# A minibinder along the strand of a thioesterase

The surface this binder covers is built around a β-strand of a thioesterase superfamily protein from Ilyobacter. Charged, polar and hydrophobic side chains line the strand, with loops and part of a helix close by. The binder, a minibinder of 83 residues, lays its sixth strand alongside, backbone to backbone, while its neighboring strands and a loop meet the target's side chains.

The target sequence: MFISKYQVRISDINYGGHMGNERALVAFQQARIEWLKTIGLSEISIGEDKGLIQRRANVEYLREISLGDILNIKIYPVEIRGSYFVLSHEVTNQEGVKVLTGNVTLGSFDYSDKKLAKIPNTLKKILEKEKSQNDRV

The starting binder: QDERTGRLRRRAYNVDLGGRLMRVEAVLDLARDTLDVTLTNLATGRSERRVVEVSPNALWVTVYFELEGEFYPVEVDLEYLRQ

Predicted structure:
């Protein structure tokens, strides 16, 4: 699993006083970018001339999120298939209170064919290792 | 259109998403803590169904659908449904 910090800024807060619909996905994406960087990858390059595209998602809001909050975003794979995988996100604030959870489905995308393709072996092995370690918790 | 039947909480409504008239049908199962959401394009009849687990005290959930090559956020107010 990977943990990233995200500071809530004014652009994350709507007039309702809580994080807007798309902003949770932005925070999840930021954590994913940082995780990929630690393994020498990026969203546009996951090996074998493939990149990641976001498919499906769901986001639960558990607590109000205020300007200036520090979010700890824990991510880990919960499902791995041939051409896509699912990352789970658990988010706590600076008080250790769970404020968001969510799942994002990510597809391996072949730029040349403009189609989903098999997850490159290097990434697939890392995902399987991470999932195995998290399943033991 | 809201309906409460035992452990189930239902809401159905039409909404304009990206210039398309869509129907949202949500069923919250209070015993299983699952949300069953169907999004239907009323012009084409095509639909996508998602079943997601929800936390007992979650305030709302946004379910992102991929339907007919397009991406649609559907927000479900869980506090309202649990009443």
């Amino acid at each position: 699993m990977f943990i990233s910090k995200y500071q809530v800024r004014i652009s994350d807060i709507n007039y309702g006083g809580h994080m807007g619909n798309e902003r949770a996905l932005v925070a999840f994406q930021q954590a994913r970018i940082e995780w990929l960087k630690t393994i020498g990858l990026s969203e546009i390059s996951i090996g074998e001339d493939k990149g990641l595209i976001q498919r499906r998602a769901n986001v639960e809001y558990l607590r109000e999120i205020s300007l200036g909050d520090i979010l700890n975003i824990k991510i880990y794979p919960v499902e791995i298939r041939g051409s896509y995988f699912v990352l789970s996100h658990e988010v706590t604030n600076q008080e250790g209170v769970k404020v968001l959870t969510g799942n994002v489905t990510l597809g391996s995308f072949d730029y040349s064919d403009k189609k989903l393709a098999k997850i490159p072996n290097t990434l697939k092995k890392i995902l399987e290792k991470e999932k195995s370690q998290n399943d033991r918790v | 259109q809201d309906e409460r039947t035992g452990r189930l909480r239902r809401r159905a409504y039409n909404v304009d998403l990206g210039g398309r008239l869509m129907r949202v049908e949500a069923v919250l199962d209070l015993a299983r803590d699952t949300l069953d959401v169907t999004l239907t394009n009323l012009a084409t009849g095509r639909s996508e169904r998602r079943v997601v687990e929800v936390s007992p005290n979650a305030l709302w959930v946004t379910v992102y659908f991929e339907l007919e090559g397009e991406f649609y956020p559907v927000e479900v107010d869980l506090e309202y449904l649990r009443q």

All structures and binding outcomes here come from prediction, and none is measured. Each design makes one replacement in the best binder so far, called the incumbent. The word "position" always refers to the binder.

## 1. Y to M at position 64

Does Y to M at position 64 raise, lower or preserve binding to the target? It lowers predicted binding. In the sixth strand, Y64 pairs with the backbone of target A57, rests against target L25 and A57, and hydrogen-bonds to the backbone of target N21. The variant cannot be placed reliably, but methionine has neither ring nor hydroxyl and probably fills this space less well. The starting binder remains the incumbent.

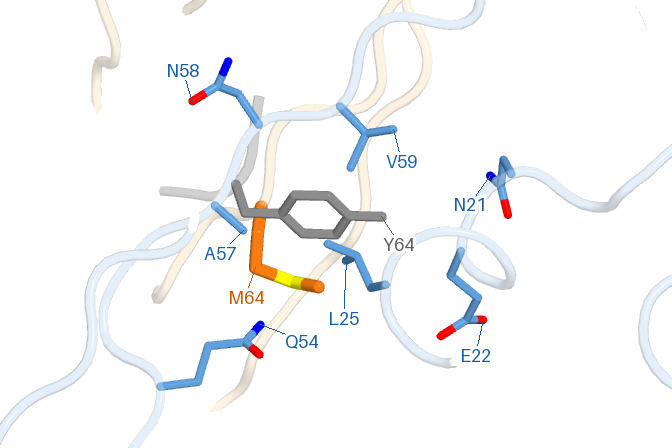
Y to M at position 64, with the old side chain gray, the new one orange, and target residues, including N21, L25 and A57, blue. Here and below, any dashes link polar atoms that lie close in one sampled model; some don't hold up in repeat predictions, and the text doesn't count them.

## 2. S to K at position 55

Would S to K at position 55 disrupt binding? Yes, the prediction is for weaker binding. This loop serine hydrogen-bonds to target E60 through both backbone and side chain. Lysine might seem a natural partner for glutamate, yet it yields no dependable structure of the complex. A short hydroxyl group may suit this spot better than a long, charged chain.

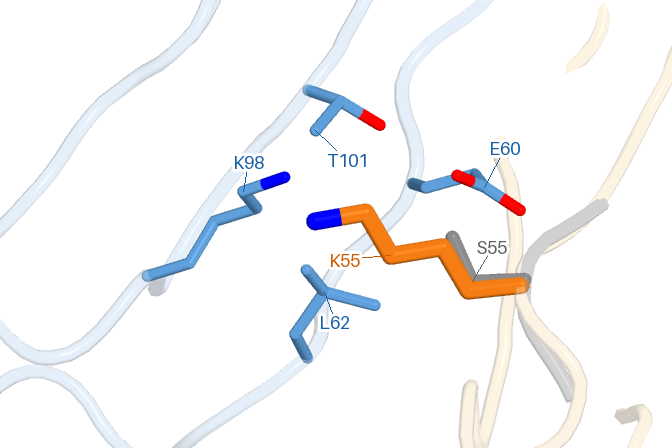
S to K at position 55, laid onto the incumbent's pose near target E60, L62, K98 and T101.

## 3. V to H at position 63

With V to H at position 63, does the binder gain or lose affinity? It loses predicted affinity. V63, in the sixth strand, only grazes target A57 and N58, and the variant's placement is uncertain, so contacts do not explain the loss. Valine's preference for β-strands may be what matters.

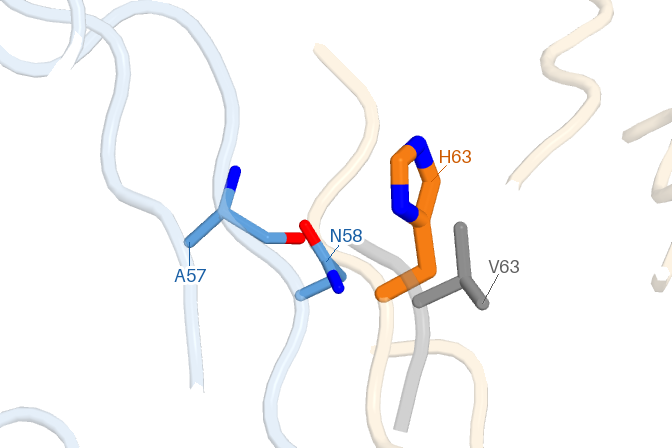
V to H at position 63, beside target A57 and N58.

## 4. A to Q at position 58

Is binding raised, lowered or preserved by A to Q at position 58? Computed binding is lowered. The loop alanine sits against target E60. Where glutamine would settle is unclear, but its longer, polar side chain may crowd a place that accommodates a methyl group.

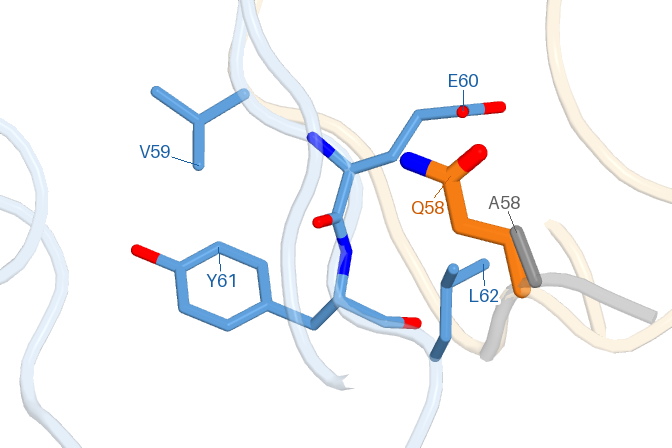
A to Q at position 58, overlaid on the incumbent's pose with target V59, E60, Y61 and L62.

## 5. F to A at position 71

Would F to A at position 71 disrupt binding? Yes, binding is predicted to suffer. From the seventh strand, F71 leans on target R55, whose long side chain offers packing surface as well as charge. The variant has no trustworthy pose, though alanine is plausibly too short to reach that surface.

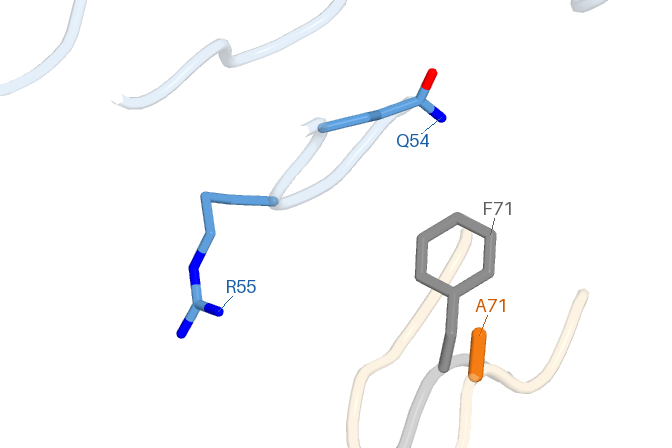
F to A at position 71, with target Q54 and R55.

## 6. E to V at position 66

Does E to V at position 66 gain or lose affinity against the incumbent? Neither; predicted affinity is about the same, and the incumbent stays. E66, in the sixth strand, forms a salt bridge with target R55, which valine cannot do. The bridge may therefore contribute little, although the variant's uncertain placement makes that reading tentative.

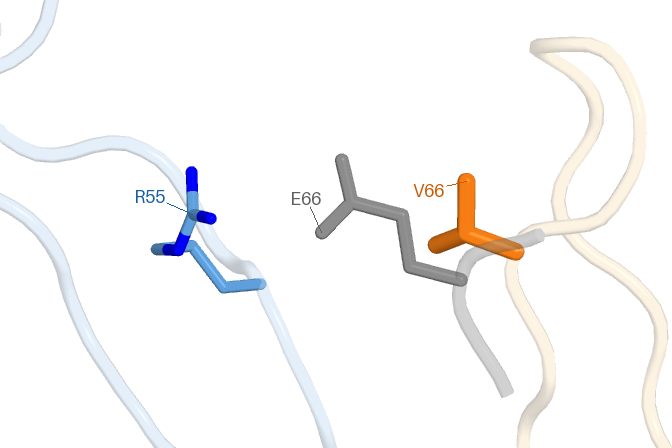
E to V at position 66, next to target R55.

## 7. A to E at position 58

Does A to E at position 58 strengthen binding, weaken it or leave it alone? It weakens modelled binding. Alanine's contact with target E60 gives way to an unresolved arrangement. Repulsion between glutamates is possible, but neutral glutamine also loses here, so size is the simpler shared explanation.

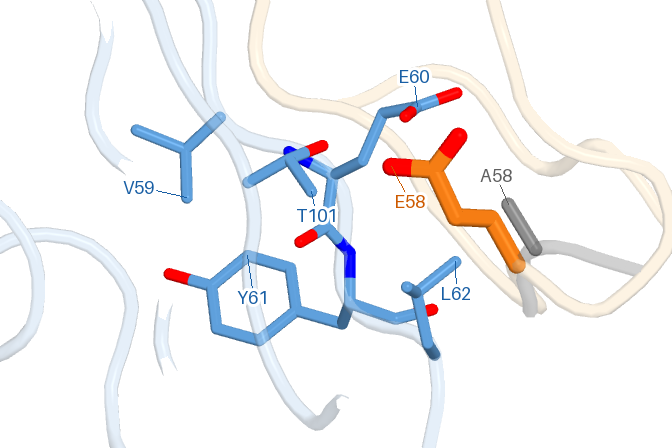
A to E at position 58, set onto the incumbent's pose near target E60, Y61 and L62.

## 8. V to F at position 54

Would V to F at position 54 interfere with binding? Yes, expected binding falls. This loop valine only brushes target E60. A larger residue might add contact, but no reliable complex emerges with phenylalanine. The contacts leave the cause open; perhaps the loop cannot house a ring.

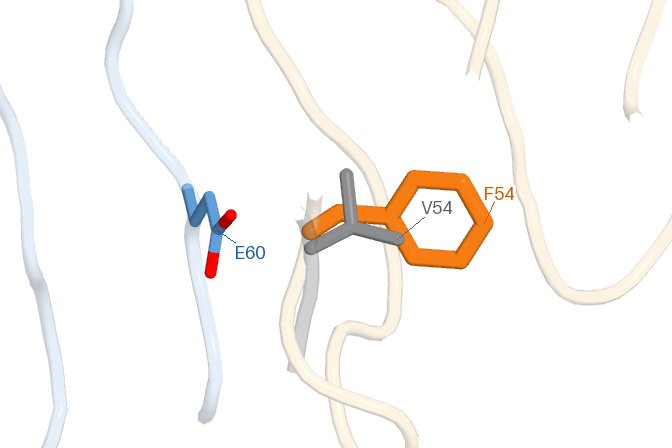
V to F at position 54, near target E60.

## 9. S to E at position 55

Is affinity gained or lost with S to E at position 55? It is predicted to be lost. Glutamate's charged side chain cannot donate serine's hydrogen bond to target E60, and its own contacts cannot be assigned. Since lysine also loses, the likely requirement is serine's size and bonding geometry, whichever charge replaces it.

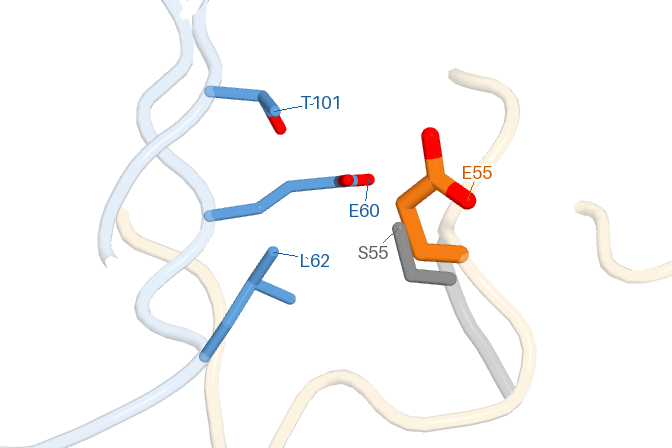
S to E at position 55, with target E60, L62 and T101.

## 10. W to E at position 60

Does W to E at position 60 raise, lower or preserve binding? It lowers computed binding. W60, in the sixth strand, lies against target H18 and Y61 and pairs with the backbone of the latter. The variant's geometry is in doubt, but glutamate probably cannot stand in for the broad face of an indole.

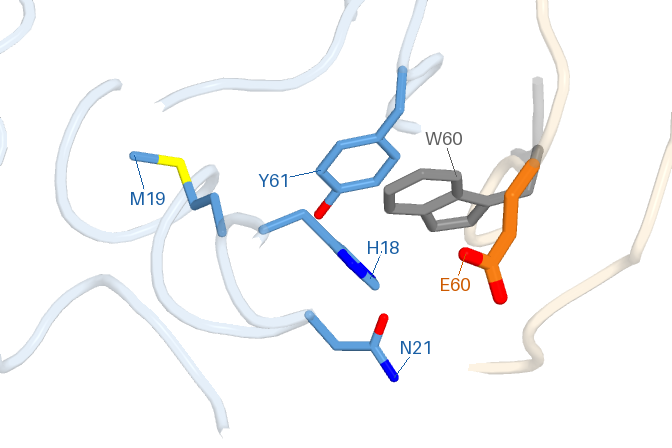
W to E at position 60, laid onto the incumbent's pose among target H18, M19, N21 and Y61.

## 11. L to A at position 59

Would L to A at position 59 disrupt binding? Yes, according to the prediction. L59, also in the sixth strand, shares backbone hydrogen bonding with target Y61 and nestles against target L62 and R63. Alanine could keep the backbone pairing but would presumably give up packing; no dependable pose is available to check this.

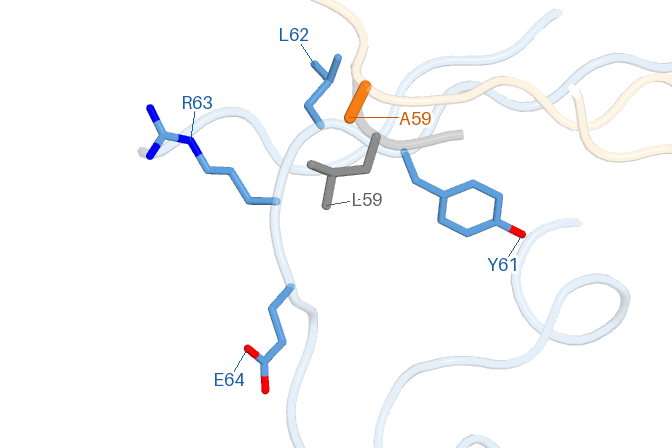
L to A at position 59, beside target Y61, L62, R63 and E64.

## 12. F to L at position 71

Does the binder gain or lose affinity with F to L at position 71? It gains predicted affinity, and this design becomes the incumbent. Leucine rests on target R55 as phenylalanine does, so the contacts alone do not explain the gain. Taken with the alanine result, it suggests that this position needs hydrophobic reach, and that a branched chain fits better than a flat ring.

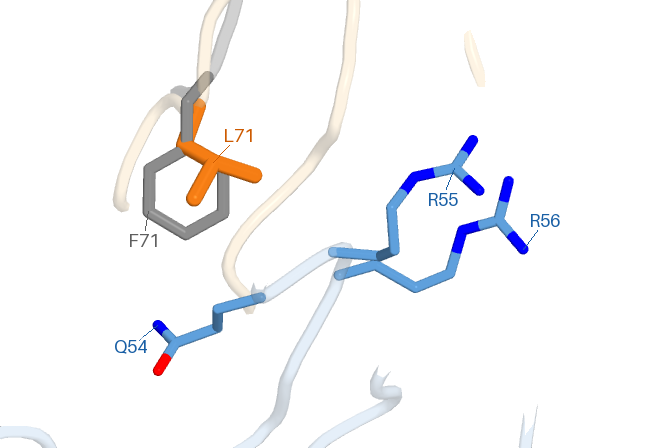
F to L at position 71, with target Q54, R55 and R56.

## 13. W to F at position 60

Is binding raised, lowered or preserved by W to F at position 60? Predicted binding drops sharply. In the new incumbent, W60 hydrogen-bonds to target N21 while keeping its packing and backbone pairing with target Y61. Phenylalanine, which gives no reliable pose, is smaller and lacks the indole NH. With glutamate also losing, tryptophan's shape and hydrogen-bond donor may both matter.

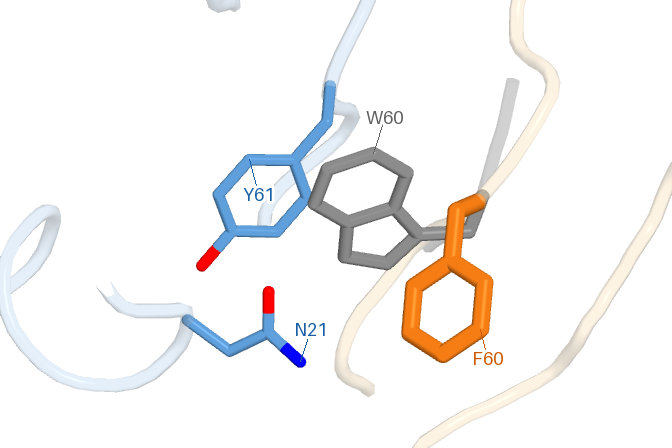
W to F at position 60, overlaid on the incumbent's pose with target N21 and Y61.

## 14. R to S at position 50

Would R to S at position 50 disrupt binding? Yes, modelled binding weakens. R50, in the fifth strand, lies near the like charge of target R56, but also packs against it and hydrogen-bonds to target N58 and the backbone of target A57. Serine's contacts are uncertain. Losing arginine's reach probably costs more than relieving the repulsion saves.

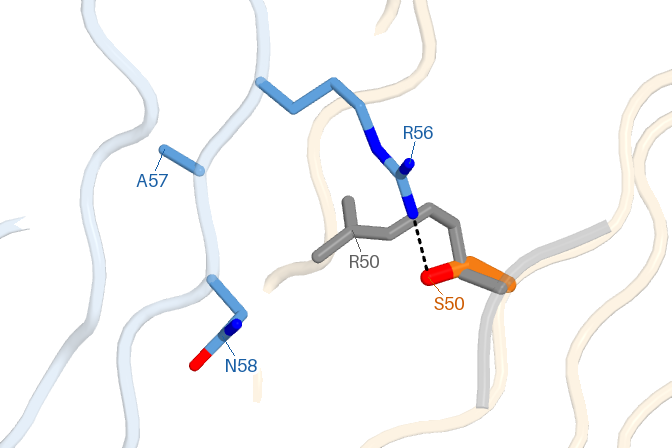
R to S at position 50, near target R56, A57 and N58.

## 15. T to I at position 62

Does T to I at position 62 gain or lose affinity against the incumbent? It gains computed affinity and is carried forward. In the incumbent, this sixth-strand threonine offers only backbone pairing with target V59. Isoleucine keeps that pairing and adds packing against target N21 and Y61. Both residues are β-branched and suit a strand, so the added nonpolar surface is the likely benefit.

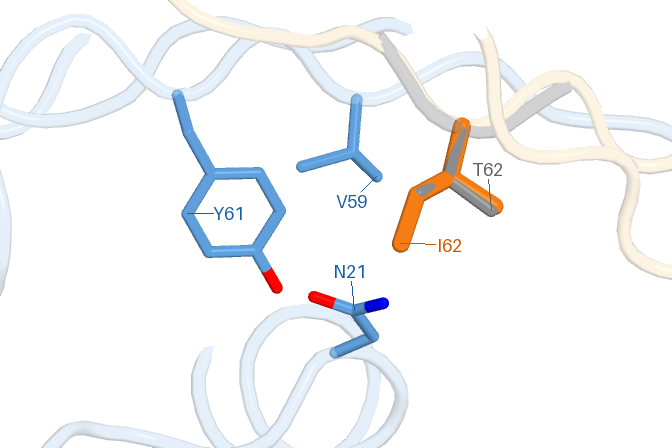
T to I at position 62, with target N21, V59 and Y61.

## 16. V to I at position 61

Does V to I at position 61 raise, lower or preserve binding? It raises predicted binding, giving a new incumbent. At this sixth-strand position valine touches target V59 and E60, whereas isoleucine touches only E60. The gain thus comes with no new partner; the extra carbon may fit more snugly along the glutamate's hydrocarbon stem.

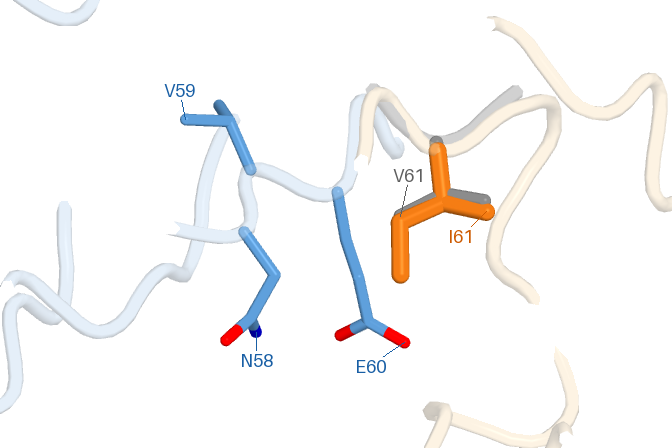
V to I at position 61, beside target N58, V59 and E60.

## 17. N to S at position 57

Would N to S at position 57 disrupt binding? No, predicted binding looks undisturbed, and the incumbent keeps its asparagine. Either loop residue makes only glancing contact with target L62, so exchanging these small polar side chains probably changes little at the interface.

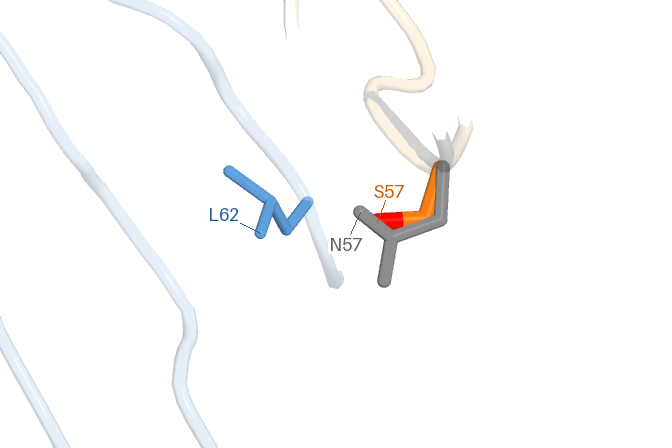
N to S at position 57, near target L62.

## 18. E to R at position 48

Is affinity gained or lost with E to R at position 48? Neither; expected affinity is roughly conserved, and the replacement is not kept. E48, in the fifth strand, forms a salt bridge with target R56, while arginine finds no lasting partner on the target. Tolerance of a reversed charge suggests that the bridge is worth little, as is common where water competes.

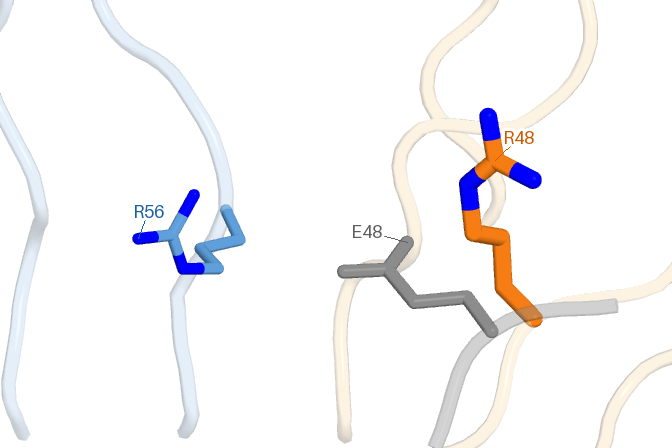
E to R at position 48, with target R56.

## 19. V to I at position 52

Does V to I at position 52 strengthen, weaken or preserve binding? It strengthens predicted binding and is kept. Both side chains reach from the fifth strand to target N58. With isoleucine, binder V54 comes to rest on target E60, while binder R50 loses its hydrogen bond to the backbone of target A57. The larger residue may shift the local packing enough to repay that loss.

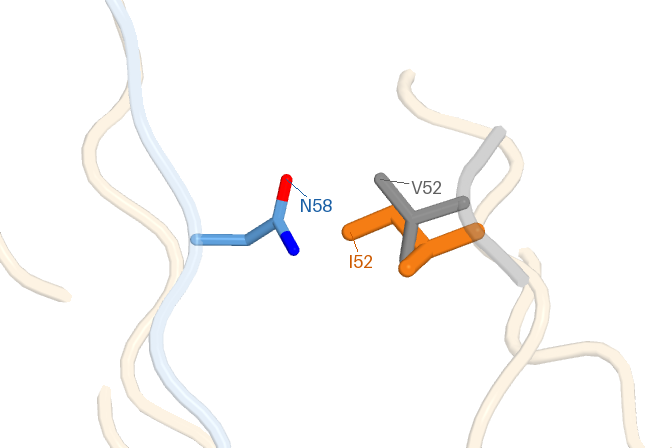
V to I at position 52, beside target N58.

## What this target wants from a binder

The best design combines F to L at position 71, T to I at position 62, and V to I at positions 61 and 52. Its predicted binding is far better than the starting binder's, and its interface is modelled with confidence.

Its sequence: QDERTGRLRRRAYNVDLGGRLMRVEAVLDLARDTLDVTLTNLATGRSERRVIEVSPNALWIIVYFELEGELYPVEVDLEYLRQ

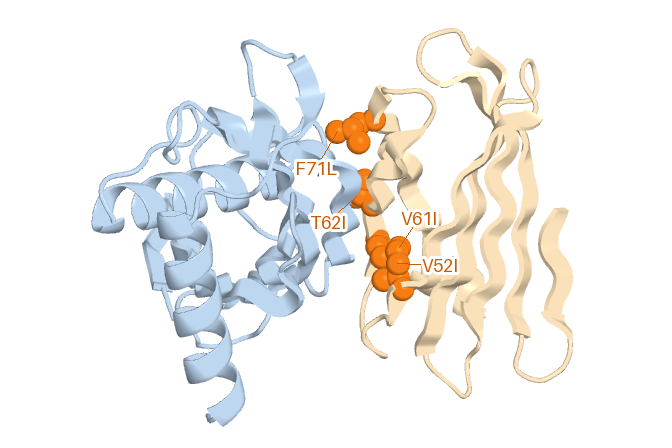
The whole final complex, with the target pale blue, the binder pale orange, and side chains that differ from the start as orange spheres.

The predictions favor a binder strand that pairs with the backbone of target A57, V59 and Y61, carrying leucine at position 59, tryptophan at 60 and tyrosine at 64. Around these, they favor branched hydrophobic side chains even against polar partners: isoleucine at position 52 on target N58, at 61 on target E60 and at 62 on target N21, with leucine at 71 on target R55.

In the binder loop beside target E60, the preference is for compact residues: valine at position 54, hydrogen-bonding serine at 55 and alanine at 58. Arginine at position 50 is favored over serine despite the nearby positive charge, and valine at 63 over histidine despite its slight contact.

The predictions argue against enlarging those loop residues, trimming positions 59 or 71 to alanine, and above all exchanging binder W60 for phenylalanine. They are largely indifferent to the replacements tried at positions 48, 57 and 66, which suggests that close packing along the paired strand matters more here than the salt bridges to target R55 and R56.